Designing a minibinder against phosphoribosylanthranilate isomerase

Our target is phosphoribosylanthranilate isomerase from Cytophagales.

Target sequence: MPKTILVKNITSLSEARYCSGMMVDFISFDLNPESPDFVDLKEFEEIKNWLSGVKILGSYNTNDIFKIIEALTQYKVDGFIFDENQKSMLEDLDSTIKILEIQNVENFESNLKVNFIILKNIKINEIEQQWSKEYQILVGYGFDNIDSKNQEIAGYAFKGSKEVRPGINNYDGLMEALEKLEDLN

Starting binder: SDKDLRRKIYKTARRIVAEHQAEHGGIAPPLAELLDRVYAELGSLASSPEQFRRLFDLAAGQLPAYDN

Folding the sequences together gives this model.
Amino acid sequence: MPKTILVKNITSLSEARYCSGMMVDFISFDLNPESPDFVDLKEFEEIKNWLSGVKILGSYNTNDIFKIIEALTQYKVDGFIFDENQKSMLEDLDSTIKILEIQNVENFESNLKVNFIILKNIKINEIEQQWSKEYQILVGYGFDNIDSKNQEIAGYAFKGSKEVRPGINNYDGLMEALEKLEDLN
Amino acid sequence: SDKDLRRKIYKTARRIVAEHQAEHGGIAPPLAELLDRVYAELGSLASSPEQFRRLFDLAAGQLPAYDN
Repeated sequence: MPKTILVKNITSLSEARYCSGMMVDFISFDLNPESPDFVDLKEFEEIKNWLSGVKILGSYNTNDIFKIIEALTQYKVDGFIFDENQKSMLEDLDSTIKILEIQNVENFESNLKVNFIILKNIKINEIEQQWSKEYQILVGYGFDNIDSKNQEIAGYAFKGSKEVRPGINNYDGLMEALEKLEDLN
Repeated sequence: SDKDLRRKIYKTARRIVAEHQAEHGGIAPPLAELLDRVYAELGSLASSPEQFRRLFDLAAGQLPAYDN
């Protein structure tokens, strides 16, 4: 069965192009200038021009919705990843694709207008089955999470790797995870 | 599906390029040779040679060995 694959916080052209070649469904960029993973608009546009077949998302963890709106206007991404603390903004942003990270099970509620929910530091068996029936669940941010049992999930979310040195990225963990997913299909 | 075939093309092409580079002092095969070799392995999965070529061009666009 084809699983949805998302890679969060891409910081390099080489990793972005690998994701595009492997036909990853979503990649995301951190649009917050204060983030260690920030990708400025010039670099983002250079990376984006190389890519095809992948949807490009932004994230911007701030309470200042006007900063997010300005960033989305400039970057023109395909969607947005909301942190758990930004749940109240879901109806306020005009974004085509909306993904919500949840790390506390009590923050689940019915009728959230999202395309996917990423479980951050939560195992799939720790949420009520009603949530995995209502939402498309991505199990988040660990290469160990691929072996989840006893529940149908929509897919997996991984984090991008940091550049080890100029021009050299270490995304061996992502490469191994994607090979493992192919073997399970 | 086009997605599945394109991914397989990329993986196969990436492997063939790496093997060729190891055998030829870092030199990638000519793009036309790469196409022929990938087609030999995966062409039967395509609905037509035209579909295969289109997906190959998209996949090969993500191979750094052929950057200008």

Every structure and binding outcome here is a prediction from modeled complexes, not a measurement.

We begin with asparagine in place of the binder's Arg14, and predicted binding worsens. From the first helix, arginine lies against the target's Tyr18, whereas asparagine makes no lasting contact, probably because it is too short. Smaller contacts come and go elsewhere, and we keep the starting design.

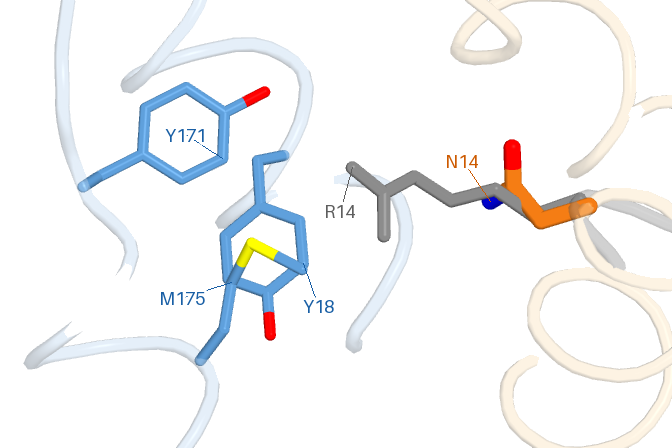
Asparagine in place of Arg14 near the target's Tyr18, with the old side chain gray, the new one orange and target residues blue. In every panel, a dashed line is a polar contact in that particular model; some don't hold up in repeat predictions, and the text doesn't count them.

The next trial puts tyrosine in place of Lys3 and glutamine in place of Arg7. Predicted binding is sharply reduced. These first-helix residues formed salt bridges to the target's Asp25 and Glu182, respectively, and both swaps remove a positive charge. The variant has no reliable modeled placement, so we cannot divide the blame.

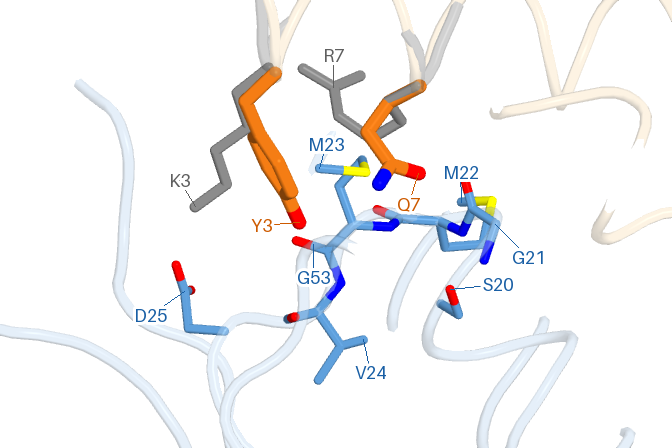
Tyrosine in place of Lys3 and glutamine in place of Arg7, overlaid on the earlier pose near the target's Met22, Met23 and Asp25.

Now take arginine in place of Lys3, with serine in place of Asp67. Predicted affinity goes down. Arginine keeps lysine's contacts with the target's Met23 and Asp25 and adds backbone hydrogen bonds to Met23 and Gly53. In the binder's tail, though, serine trades a salt bridge to the target's Arg17 for a hydrogen bond, and the binder's Gln62 loses its own bond to Arg17. That weaker hold may be the cost.

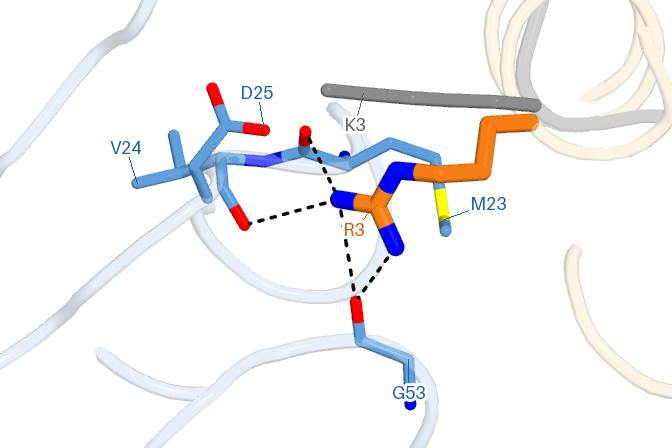
Arginine in place of Lys3, beside the target's Met23, Asp25 and Gly53.

With methionine in place of Tyr10 and arginine in place of Lys11, the calculations strongly disfavor the complex. The tyrosine ring covered the target's Tyr18, Gly21 and Met22, while lysine paired with Glu179 and Glu182. Since arginine keeps the charge, we might suspect the missing ring, but the swaps came together and yield no dependable structure.

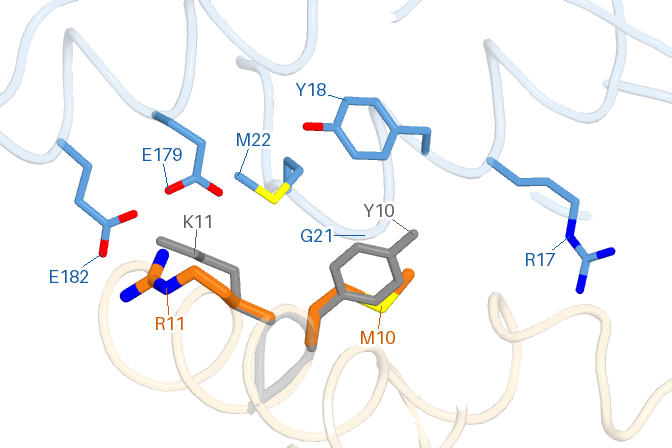
Methionine in place of Tyr10 and arginine in place of Lys11, overlaid on the earlier pose near the target's Tyr18, Met22, Glu179 and Glu182.

With arginine in place of Lys3 and phenylalanine in place of Tyr10, the design is predicted to be a superior binder. Arginine's branched tip again adds hydrogen bonds to the target backbone at Met23 and Gly53, and this time the binder still has Asp67. Phenylalanine covers the same patch as tyrosine. We carry both swaps forward as the best design so far.

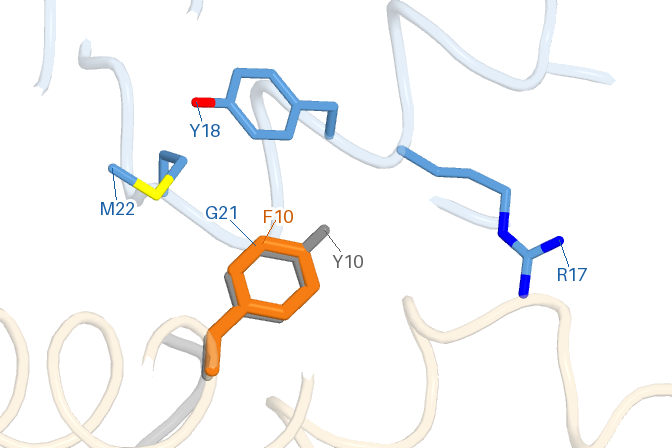
Phenylalanine in place of Tyr10, with the target's Tyr18, Gly21 and Met22.

Modeled binding with tyrosine in place of Lys11 worsens. The ring touches the target's Met22 and Glu179, but the salt bridges to Glu179 and Glu182 are gone. Beside two acidic residues, a positive charge seems worth more than a ring, and lysine stays.

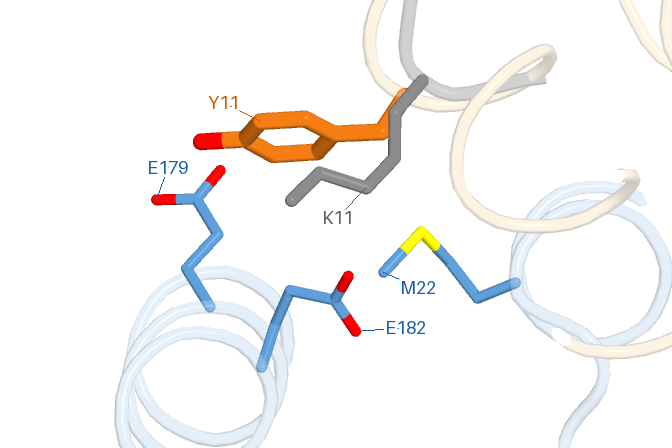
Tyrosine in place of Lys11, near the target's Met22, Glu179 and Glu182.

We move to the third helix. After putting arginine in place of Gly61, predicted binding is improved. Glycine offered only a backbone hydrogen bond to the target's Arg17. Arginine keeps it, rests against Trp50 and hydrogen bonds to the backbone of Asn49 and Trp50. This apparently outweighs two losses, the bond from the binder's Gln62 to Arg17 and the contact from its Asp67 to Trp50. Arg61 joins the best design so far.

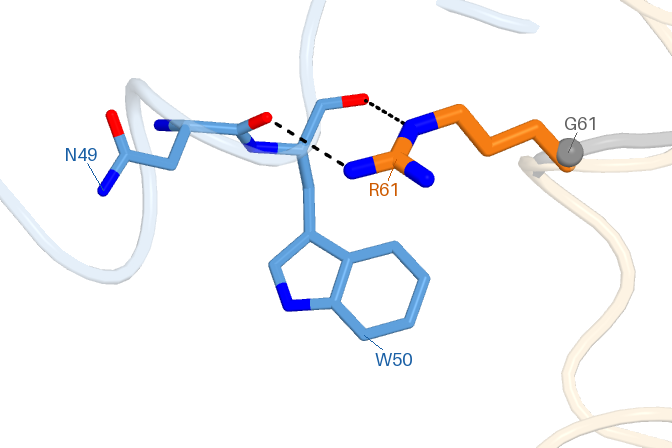
Arginine in place of Gly61, with the target's Asn49 and Trp50.

Back on the first helix, we try valine in place of Arg6, and computed affinity falls. Both side chains touch the target's Met23, but arginine also hydrogen bonds to the side chain and backbone of Ser52, which valine's hydrocarbon cannot do. The binder's Arg7 loses touch with Met23 too, and a restored bond from Gln62 to the target's Arg17 does not appear to compensate.

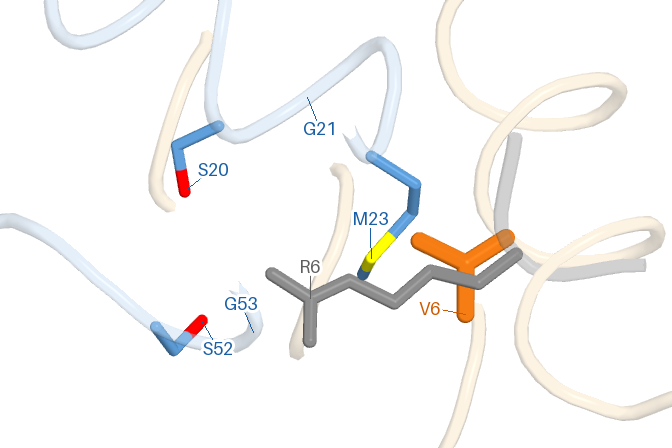
Valine in place of Arg6, near the target's Met23 and Ser52.

The calculations indicate that methionine in place of Arg3 disfavors complex formation. Methionine is long enough to keep touching the target's Met23, but it gives up the Asp25 salt bridge and both backbone hydrogen bonds. Arginine's charged tip, then, seems to matter beyond its length.

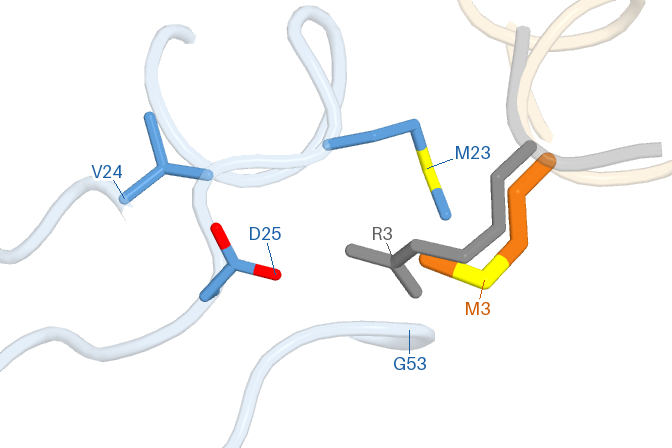
Methionine in place of Arg3, near the target's Met23, Asp25 and Gly53.

With threonine in place of Arg3 and alanine in place of Arg61, we expect an inferior binder. Threonine retains only the contact with the target's Met23, and alanine only the backbone bond to Arg17. The binder's Gln62 and Asp67 recover their earlier contacts, but its Arg7 loses the salt bridge to Glu182. Either swap could contribute, and both arginines stay.

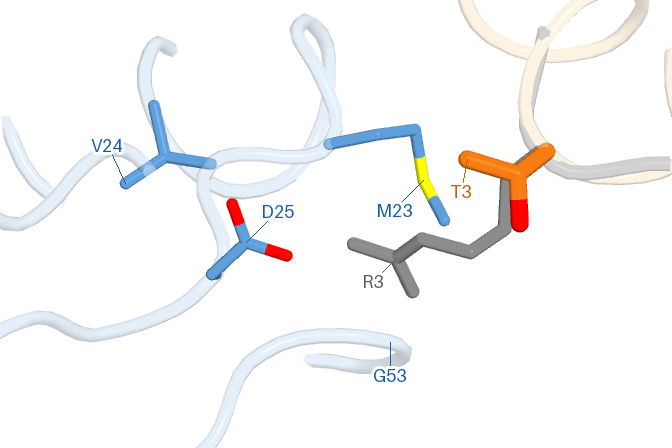
Threonine in place of Arg3, near the target's Met23, Asp25 and Gly53.

Predicted binding with leucine in place of Phe10 and isoleucine in place of Pro64 worsens greatly, and the model finds no convincing arrangement. Leucine may cover the target's Tyr18, Gly21 and Met22 less well than a flat ring. Proline only grazed the target's Arg17, but it may have shaped the binder's tail. This trial cannot separate those possibilities.

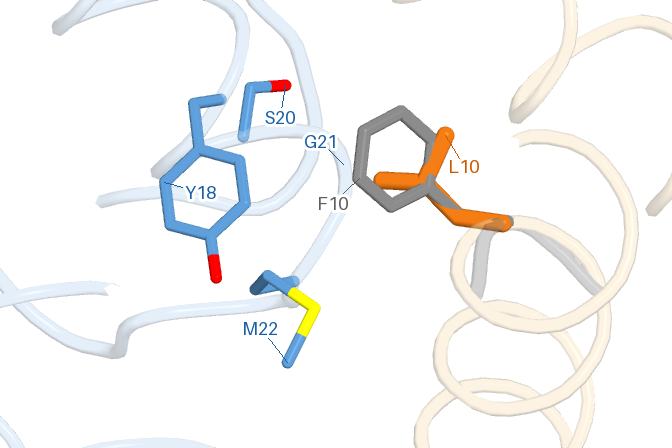
Leucine in place of Phe10, overlaid on the earlier pose near the target's Tyr18, Gly21 and Met22.

After putting serine in place of Arg6, modeled binding is much reduced. Serine touches the target's Met23 but, though polar, makes neither bond to Ser52, presumably for lack of reach. The binder's Gln62 also loses its bond to Ser20, while its Arg7 gains one to the Met22 backbone. The drop exceeds valine's, perhaps because serine offers Met23 less nonpolar surface.

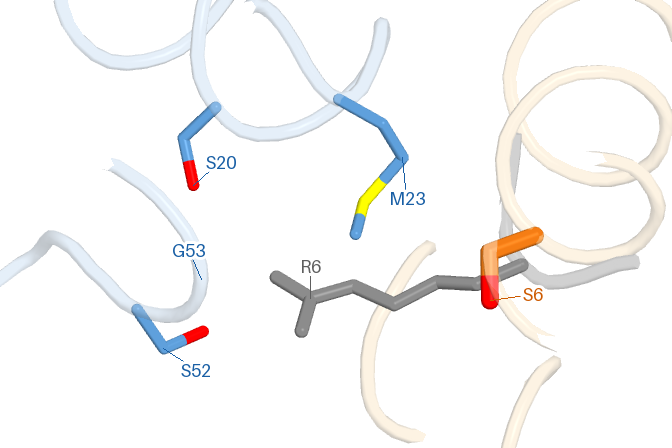
Serine in place of Arg6, near the target's Ser20, Met23 and Ser52.

Next comes tryptophan in place of Gln62, and predicted affinity drops steeply. From the third helix, glutamine nestles against the target's Arg17, Ser20 and Gly21, hydrogen bonding to Ser20 and the Trp50 backbone. The variant has no trustworthy bound structure, but a bulky ring plausibly crowds this spot and cannot reproduce the amide's bonds.

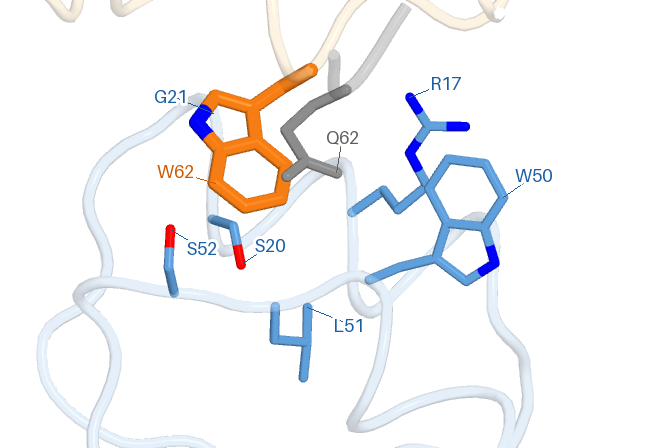
Tryptophan in place of Gln62, among the target's Arg17, Ser20, Gly21 and Trp50.

The calculations indicate that tyrosine in place of Phe10 is about neutral toward complex formation. Both rings cover the target's Tyr18, Gly21 and Met22, so the hydroxyl seems to matter little. This suggests that Arg3 supplied most of the gain when it arrived with Phe10. The best design so far keeps phenylalanine.

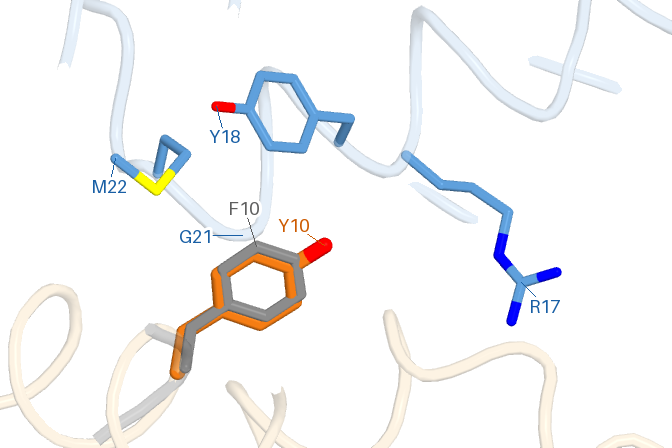
Tyrosine in place of Phe10, with the target's Tyr18, Gly21 and Met22.

With glutamine in place of Arg7, now on its own, we expect a far inferior binder. Arginine lay across the target's Met22 and Met23 and formed a salt bridge to Glu182. Glutamine touches Met22 and bonds to its backbone, but loses the other two partners. This swap could therefore account for much of the earlier drop when it accompanied Tyr3.

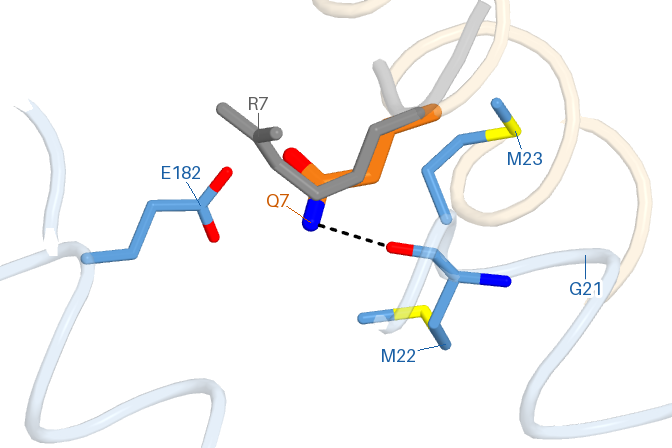
Glutamine in place of Arg7, near the target's Met22, Met23 and Glu182.

Computed binding with asparagine in place of Arg7 worsens markedly. There is no credible placement from which to read contacts. Asparagine is neutral like glutamine and shorter still, which fits the idea that this position needs length to span the target's methionines and charge to meet Glu182.

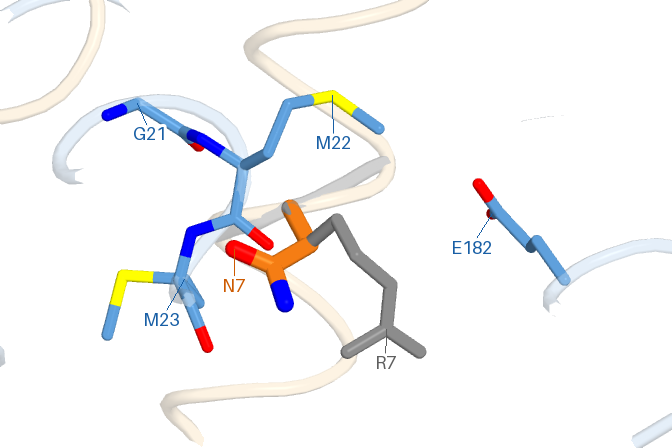
Asparagine in place of Arg7, overlaid on the earlier pose near the target's Met22, Met23 and Glu182.

After putting isoleucine in place of Arg6, predicted binding is reduced. As with valine, contact with the target's Met23 survives and the binder's Gln62 regains its bond to Arg17, but both bonds to Ser52 disappear. All three replacements for Arg6 share that loss, making it the likeliest common cause.

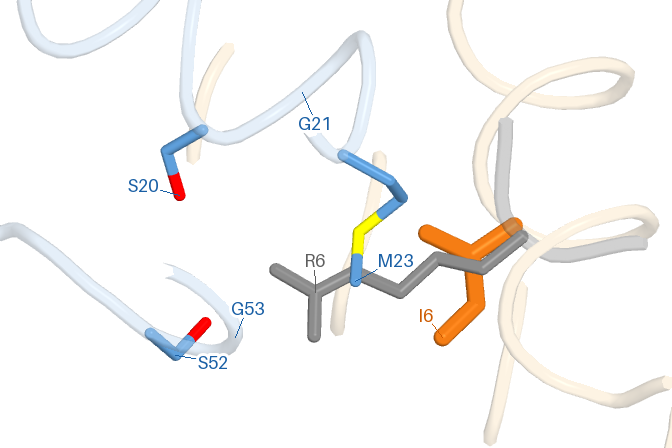
Isoleucine in place of Arg6, near the target's Met23 and Ser52.

The best design overall thus has arginine in place of Lys3, phenylalanine in place of Tyr10 and arginine in place of Gly61. It is predicted to bind far better than the starting design, with a confidently modeled interface.

Final binder: SDRDLRRKIFKTARRIVAEHQAEHGGIAPPLAELLDRVYAELGSLASSPEQFRRLFDLAARQLPAYDN

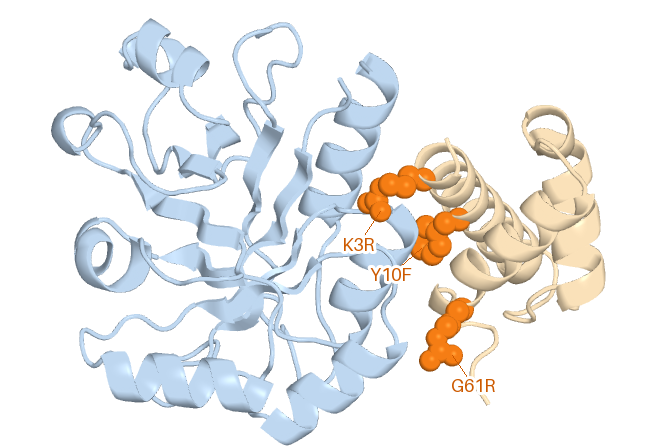
The final complex, with the target pale blue, the binder pale orange and the side chains that differ from the start as orange spheres.

So what does this target want? On the binder's first helix, the predictions favor long, positive side chains that lie across nonpolar surface and end at a polar partner. Arg3, Arg6 and Arg7 all touch the target's Met23, then reach Asp25 and nearby backbone, Ser52, and Glu182, respectively. Lys11 meets the same acidic patch as Arg7, and Arg14 rests on the target's Tyr18. At binder position 10, either phenylalanine or tyrosine suits the surface around Gly21.

At the binder's other end, the predictions favor Arg61 against the target's Trp50 and adjacent backbone, a slim hydrogen-bonding glutamine at 62 beside Ser20, and, less certainly, Asp67 opposite Arg17. They argue against short or uncharged replacements for the basic residues, especially Arg6 and Arg7, and against tryptophan at 62. Giving up the ring at 10 also looks risky, though that was tried only alongside other swaps.